The target is a nucleotidyltransferase domain-containing protein from Rhodoferax, or possibly one domain of it: MKYGLPDHTVNQICAVLAQYPQVERAVLYGSRAKGNFKPGSDIDLTLHGLDLTQKLCNSIAEALDDLLLPYSIDLSVFAKLHHPELEAHIQRVGMVFFERDGRDL

The starting design is a 73-residue minibinder: SREMRRLRQAAAEVARGKEELAEIPREIARVEAGGASRRRDELVEELQGKSRAVRKALLEPLRELELARQAAQ

Backbone model:
Amino acid sequence: MKYGLPDHTVNQICAVLAQYPQVERAVLYGSRAKGNFKPGSDIDLTLHGLDLTQKLCNSIAEALDDLLLPYSIDLSVFAKLHHPELEAHIQRVGMVFFERDGRDL
Amino acid sequence: SREMRRLRQAAAEVARGKEELAEIPREIARVEAGGASRRRDELVEELQGKSRAVRKALLEPLRELELARQAAQ
């Protein structure tokens, strides 16, 4: 169990994110990153990557919703937050949830 | 017991919701195959809204089943 989430749940979310090459990294923040979450707490994720548009973010969020997980996922694009206090929070407590493995061929 | 009855109800809700979510894309495809019209576009929007509503309604019974699974460990 990681972040108060079953391993299979983390794997399912990461498998969806891996399908979008624009996503280089997803960072978990909020109560699950701080460790003060409840069983029903949201999963707060912000995405880093190239050419991450809001339309793409919405498509990814819908794909995550289709997993029918027992959690609400709050998904955003880090570069589009424009919220210095939230950005600072993410920098302090953010945990890398998914990172694209850039293996050399 | 009341707990077991509640869990059986949650499982039934999830099973029915999954059946609805599987059927809606088929309904949309049939409506789209019938040709372009304003009525067709309205029906597709209604079906997409139903899909979102079903997913939202499943959140609580899915949570109930997950909590029960975790308690069994």

The site centres on a target loop carrying Leu68, Pro70 and Tyr71. The binder's first helix rests Lys18 and Leu21 against Leu68, while its second helix lies along the loop and reaches the target's Asp65, Asp66 and Pro39. All structures and effects on binding described here come from computation, not experiment. Each variant is compared with the parent sequence, meaning the best design up to that point.

## Variant 1: position 59

With isoleucine in place of Leu59, the binder shows a predicted loss in affinity. Leu59, on the second helix, packs against the target's Pro70 and Tyr71, whereas the variant cannot be placed reliably on the target. Isoleucine is just as hydrophobic but branches closer to the backbone, so shape probably matters here.

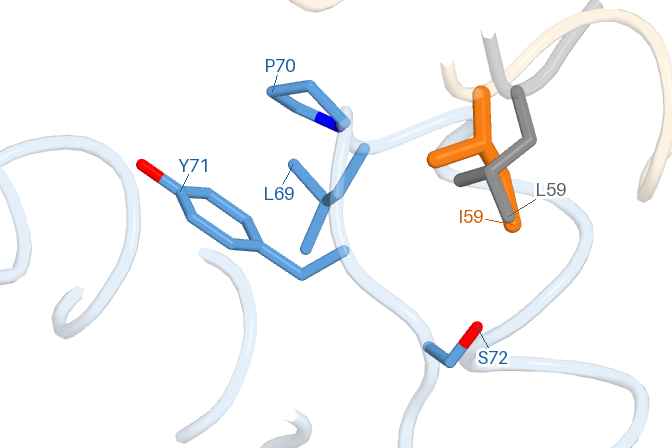
Isoleucine in place of Leu59 near the target's Pro70 and Tyr71, with the old side chain gray, the new one orange and target residues blue. These views use one predicted model apiece and draw its polar contacts as dashes; the text goes by what most predictions agree on, which may be fewer bonds.

## Variant 2: position 66

With valine in place of the binder's Glu66, predicted binding is much worse. The glutamate lies against the target's Pro70, and without it the model settles on no dependable binding mode. Valine is shorter, uncharged and less suited to a helix, and any of these differences could contribute.

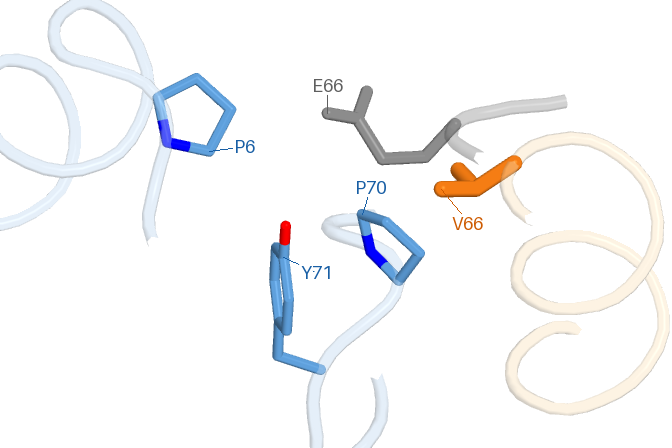
Valine in place of Glu66, with the target's Pro6, Pro70 and Tyr71.

## Variant 3: positions 55 and 70

Tyrosine in place of Arg55, together with asparagine in place of Gln70, produces looser computed binding. Arg55 packs against the target's Asp65 and Leu68 and forms a salt bridge with Asp66, while Gln70 only grazes Pro6 and Tyr71. The variant's placement is uncertain. Arg55 has more contacts to lose, but the two mutations cannot be judged separately.

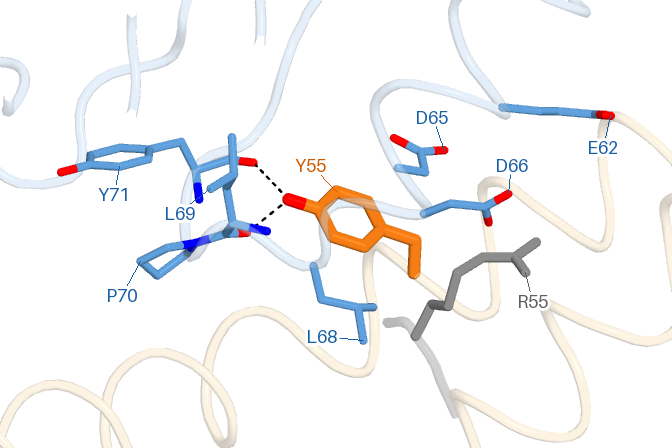
Tyrosine in place of Arg55, with the target's Asp65, Asp66 and Leu68.

## Variant 4: position 58

When glycine is introduced in place of Leu58, predicted binding declines sharply. Leu58 makes no consistent contact with the target in the parent, so lost contacts do not explain why the variant fails to dock convincingly. Glycine may destabilize the second helix or remove support from neighbouring interface residues.

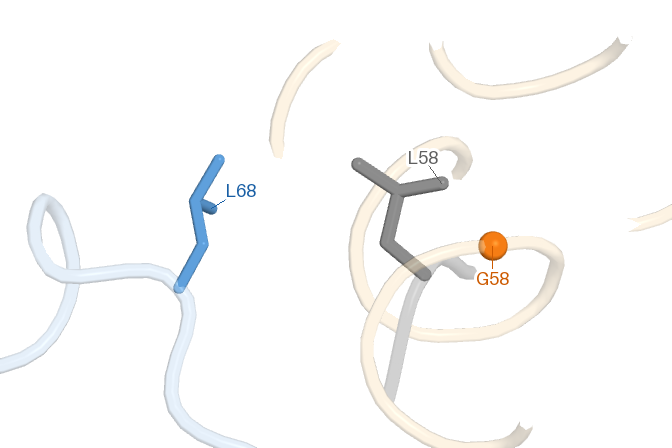
Glycine in place of Leu58, overlaid on the parent's pose near the target's Leu68.

## Variant 5: positions 21 and 58

With tyrosine in place of Leu21 and arginine in place of Leu58, the binder shows a large predicted loss in affinity. Leu21 packs against the target's Leu68 from the first helix, and no trustworthy complex emerges for the variant. A bulky ring or a new charge could each disturb this hydrophobic cluster.

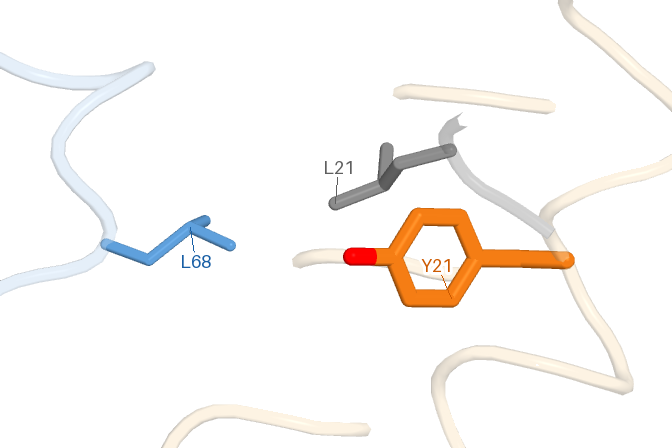
Tyrosine in place of Leu21, overlaid on the parent's pose beside the target's Leu68.

## Variant 6: positions 58 and 66

With glutamine in place of Leu58 and tryptophan in place of Glu66, modelled binding is much worse, and the binder's position is unresolved. One mutation makes a hydrophobic position polar, and the other puts a large ring where glutamate meets the target's Pro70. This variant alone cannot apportion the loss.

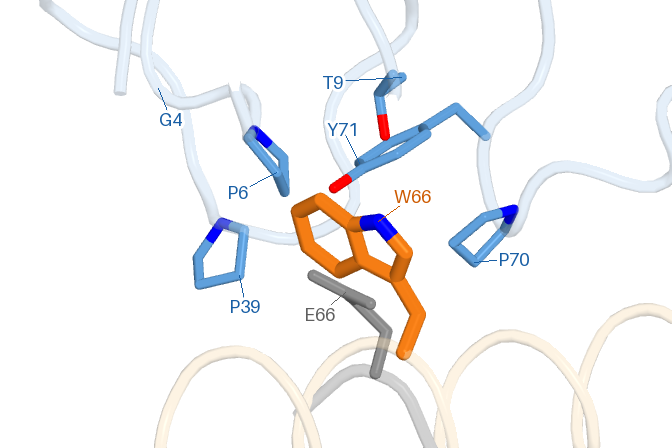
Tryptophan in place of Glu66, overlaid on the parent's pose near the target's Pro6, Pro70 and Tyr71.

## Variant 7: position 66

Tryptophan in place of Glu66, on its own, produces far looser predicted binding, again without a reliable complex. This mutation could therefore account for the preceding result without the glutamine. Since both a small and a large hydrophobic residue fare badly, the position beside the target's Pro70 seems to need something more particular to glutamate.

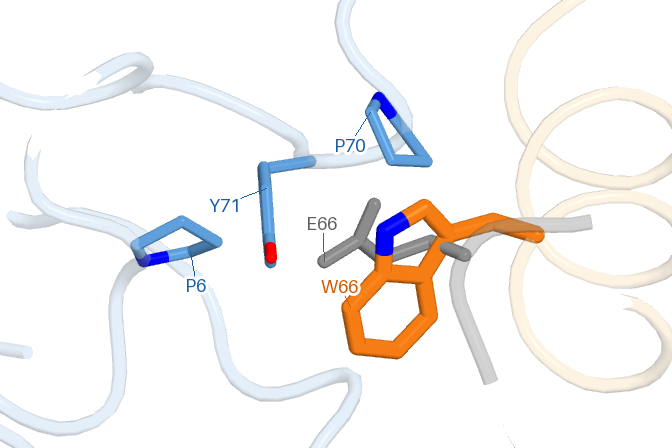
Tryptophan in place of Glu66, with the target's Pro6, Pro70 and Tyr71.

## Variant 8: positions 25 and 48

When arginine is introduced in place of Pro25 and lysine in place of Gln48, predicted binding improves. Neither original residue contacts the target consistently, nor does Arg25, while Lys48 just brushes the target's Glu62. Removing a proline may steady the first helix, and lysine offers a complementary charge to Glu62, though neither effect is isolated. Both mutations enter the parent sequence.

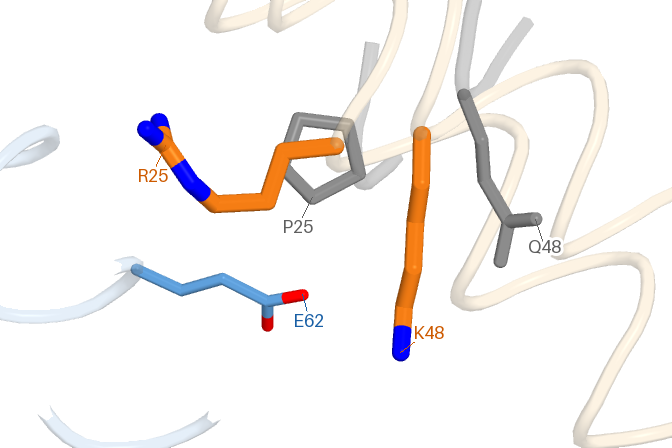
Lysine in place of Gln48 and arginine in place of Pro25, with the target's Glu62.

## Variant 9: position 63

With methionine in place of Arg63, the binder shows a predicted gain in affinity. In the current parent, the arginine packs against the target's Pro70 and hydrogen bonds to the backbone of Gly40 and Pro70. Methionine gives up those bonds but packs against both Pro70 and Tyr71. A flexible, nonpolar chain apparently suits these two rings better, and Met63 is carried forward.

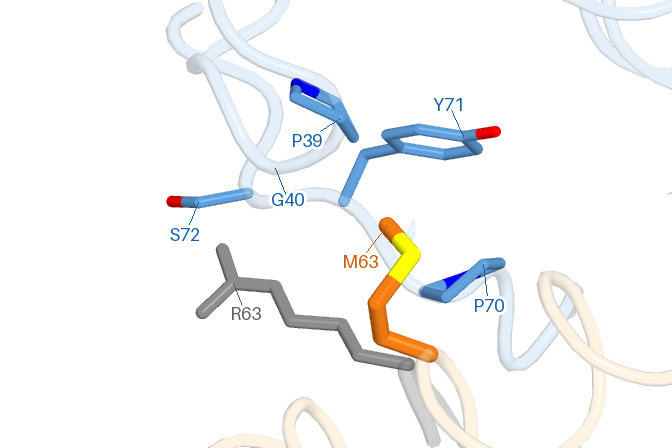
Methionine in place of Arg63, with the target's Gly40, Pro70 and Tyr71.

## Variant 10: position 55

With leucine in place of Arg55, computed binding is much worse, and the variant has no well-defined position on the target. Leucine could in principle pack against the target's Leu68, but it can replace neither the salt bridge to Asp66 nor any other polar interaction. This position may need a polar group as well as packing surface.

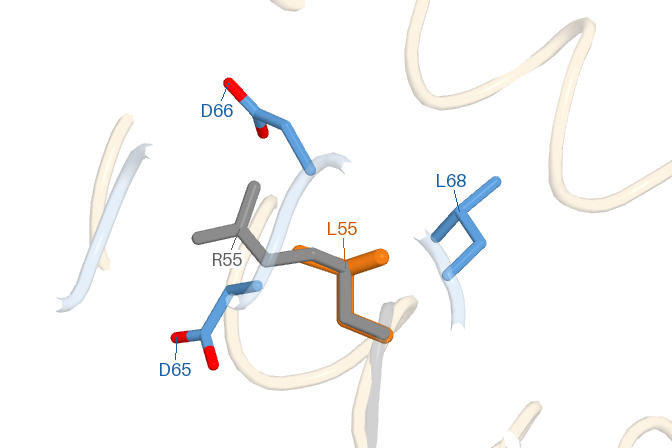
Leucine in place of Arg55, overlaid on the parent's pose near the target's Asp65, Asp66 and Leu68.

## Variant 11: positions 59 and 63

Phenylalanine in place of Leu59, with aspartate in place of Met63, produces far looser modelled binding and no credible docking. Both parent residues pack against the target's Pro70 and Tyr71. Phenylalanine may crowd that surface, while aspartate brings a short, charged side chain to a nonpolar contact. Either could be responsible.

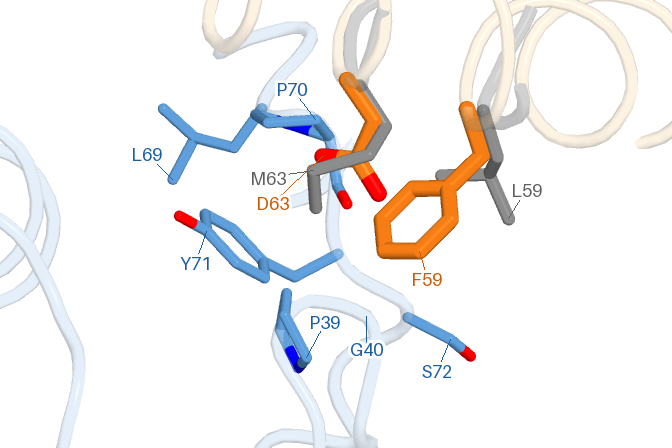
Phenylalanine in place of Leu59 and aspartate in place of Met63, overlaid on the parent's pose at the target's Pro70 and Tyr71.

## Variant 12: positions 62 and 66

When phenylalanine is introduced in place of Leu62 and asparagine in place of Glu66, predicted binding declines steeply. Leu62 spans the target's Leu68 and Pro70, and Glu66 also touches Pro70, but the variant's contacts cannot be assigned with confidence. The ring may be too large, or asparagine too short and lacking in charge.

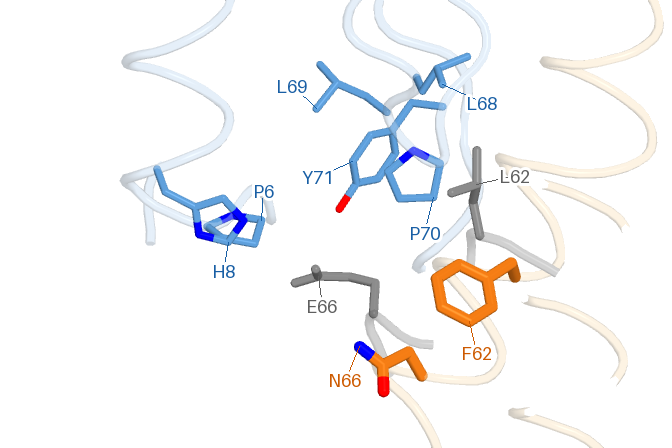
Phenylalanine in place of Leu62 and asparagine in place of Glu66, overlaid on the parent's pose near the target's Leu68 and Pro70.

## Variant 13: positions 12 and 55

With glutamate in place of Ala12 and histidine in place of Arg55, the binder shows a predicted gain in affinity. Position 12, on the first helix, has no regular target contact before or after. His55 gives up arginine's contacts with the target's Asp65 and Asp66, keeps the packing against Leu68, and hydrogen bonds to the backbone of Leu69. Elsewhere, the binder's Lys48 now packs and forms a salt bridge with the target's Glu62, and its Arg69 packs against His8.

The salt bridge to Asp66 is thus dispensable in this setting. A compact polar ring may fit where leucine and the longer tyrosine do not, although a contribution from Glu12 cannot be excluded. Both mutations are kept.

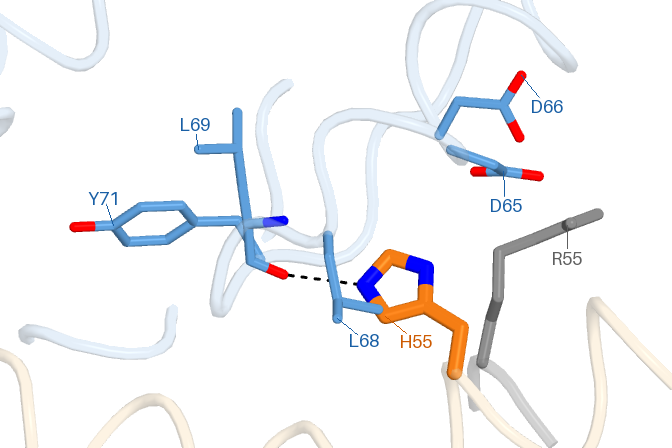
Histidine in place of Arg55, with the target's Asp65, Asp66, Leu68 and Leu69.

## Variant 14: positions 66 and 69

With lysine in place of Glu66 and phenylalanine in place of Arg69, predicted binding is much worse, and no reliable complex forms in the model. Lysine reverses the charge beside the target's Pro70. Phenylalanine cannot make the hydrogen bond that Arg69, on the second helix, now forms with the target's His8. Their separate costs are unknown.

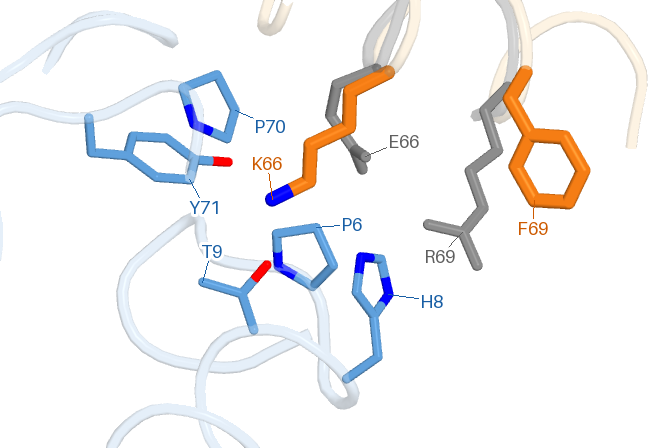
Lysine in place of Glu66 and phenylalanine in place of Arg69, overlaid on the parent's pose near the target's His8 and Pro70.

## Variant 15: positions 21 and 69

Methionine in place of Leu21, with alanine in place of Arg69, produces looser predicted binding. Met21 still packs against the target's Leu68, but Ala69 loses both the hydrogen bond and the packing with His8. That loss is the more visible explanation, although methionine may also fit less well than leucine.

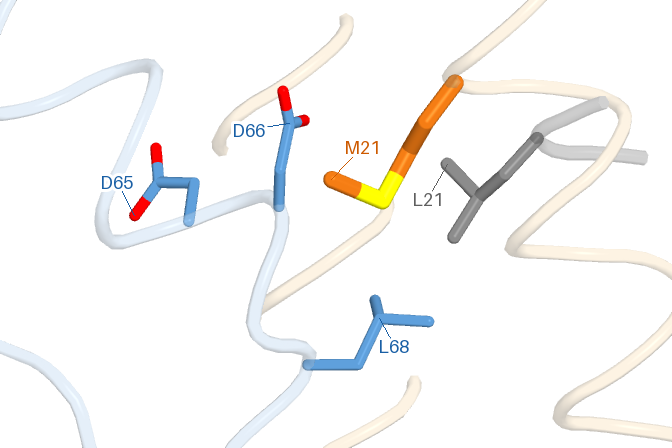
Methionine in place of Leu21, with the target's Asp65, Asp66 and Leu68.

## Variant 16: positions 62 and 63

When glutamate is introduced in place of Leu62 and isoleucine in place of Met63, computed binding declines sharply, leaving the binder's placement in doubt. The parent residues together cover the target's Leu68, Pro70 and Tyr71. Burying a charge against this surface is probably costly, and isoleucine lacks methionine's reach and flexibility.

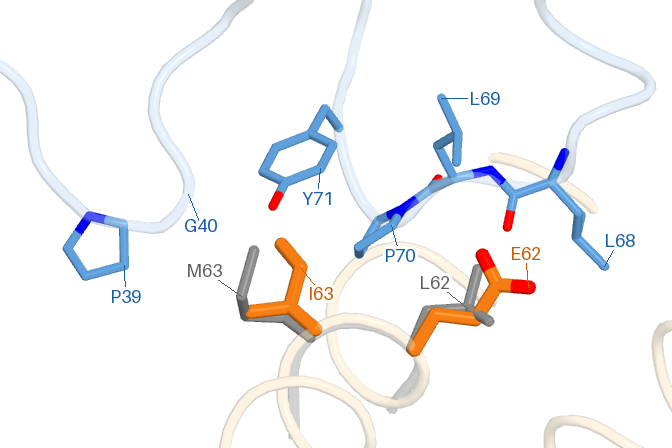
Isoleucine in place of Met63 and glutamate in place of Leu62, overlaid on the parent's pose at the target's Leu68, Pro70 and Tyr71.

## Variant 17: positions 59 and 66

With phenylalanine in place of Leu59 and leucine in place of Glu66, the binder shows a large predicted loss in affinity. Phe59 retains the target's Pro70 and Tyr71 and adds Ser72, while Leu66 retains Pro70 and adds Pro6. The binder's Gln70 also packs against Pro6, but Lys48 loses its packing against the target's Glu62. These contacts do not explain so large a loss, and they show that touching more of the target need not improve a design.

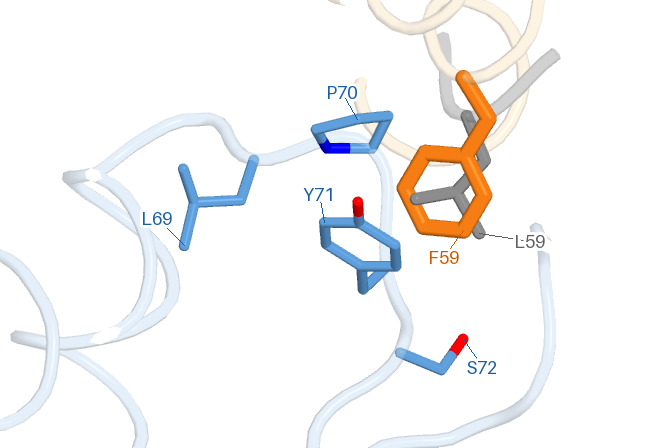
Phenylalanine in place of Leu59, with the target's Pro70, Tyr71 and Ser72.

## The resulting design

The best design is variant 13: SREMRRLRQAAEEVARGKEELAEIRREIARVEAGGASRRRDELVEELKGKSRAVHKALLEPLMELELARQAAQ

It carries Glu12, Arg25, Lys48, His55 and Met63. Its interface is modelled with confidence, and its predicted binding is far better than that of the starting design.

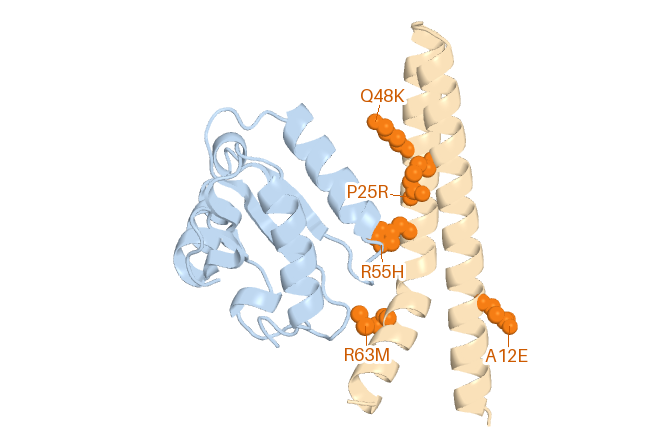
The final complex, with the target pale blue, the binder pale orange and the side chains that differ from the start as orange spheres.

The predictions favor close nonpolar packing over the target's Leu68, Pro70 and Tyr71. The binder's Lys18, Leu21 and Leu58 meet Leu68 in the final model, Leu62 spans Leu68 and Pro70, and Leu59 and Met63 cover Pro70 and Tyr71. Leucine is the preferred residue at 21, 58, 59 and 62, and methionine at 63. Variants with aromatic or newly charged residues at these positions all fare worse, though always with a second mutation present.

Around this core, the predictions favor specific polar residues: histidine at 55 for the backbone of the target's Leu69, lysine at 48 for its Glu62, and arginine at 69 for its His8. The binder's Glu66 is best retained, since every variant that replaces it fares much worse, even though its modelled contact is only with Pro70. The clearest changes to avoid, each unfavorable on its own, are leucine at 55, glycine at 58, isoleucine at 59, and valine or tryptophan at 66.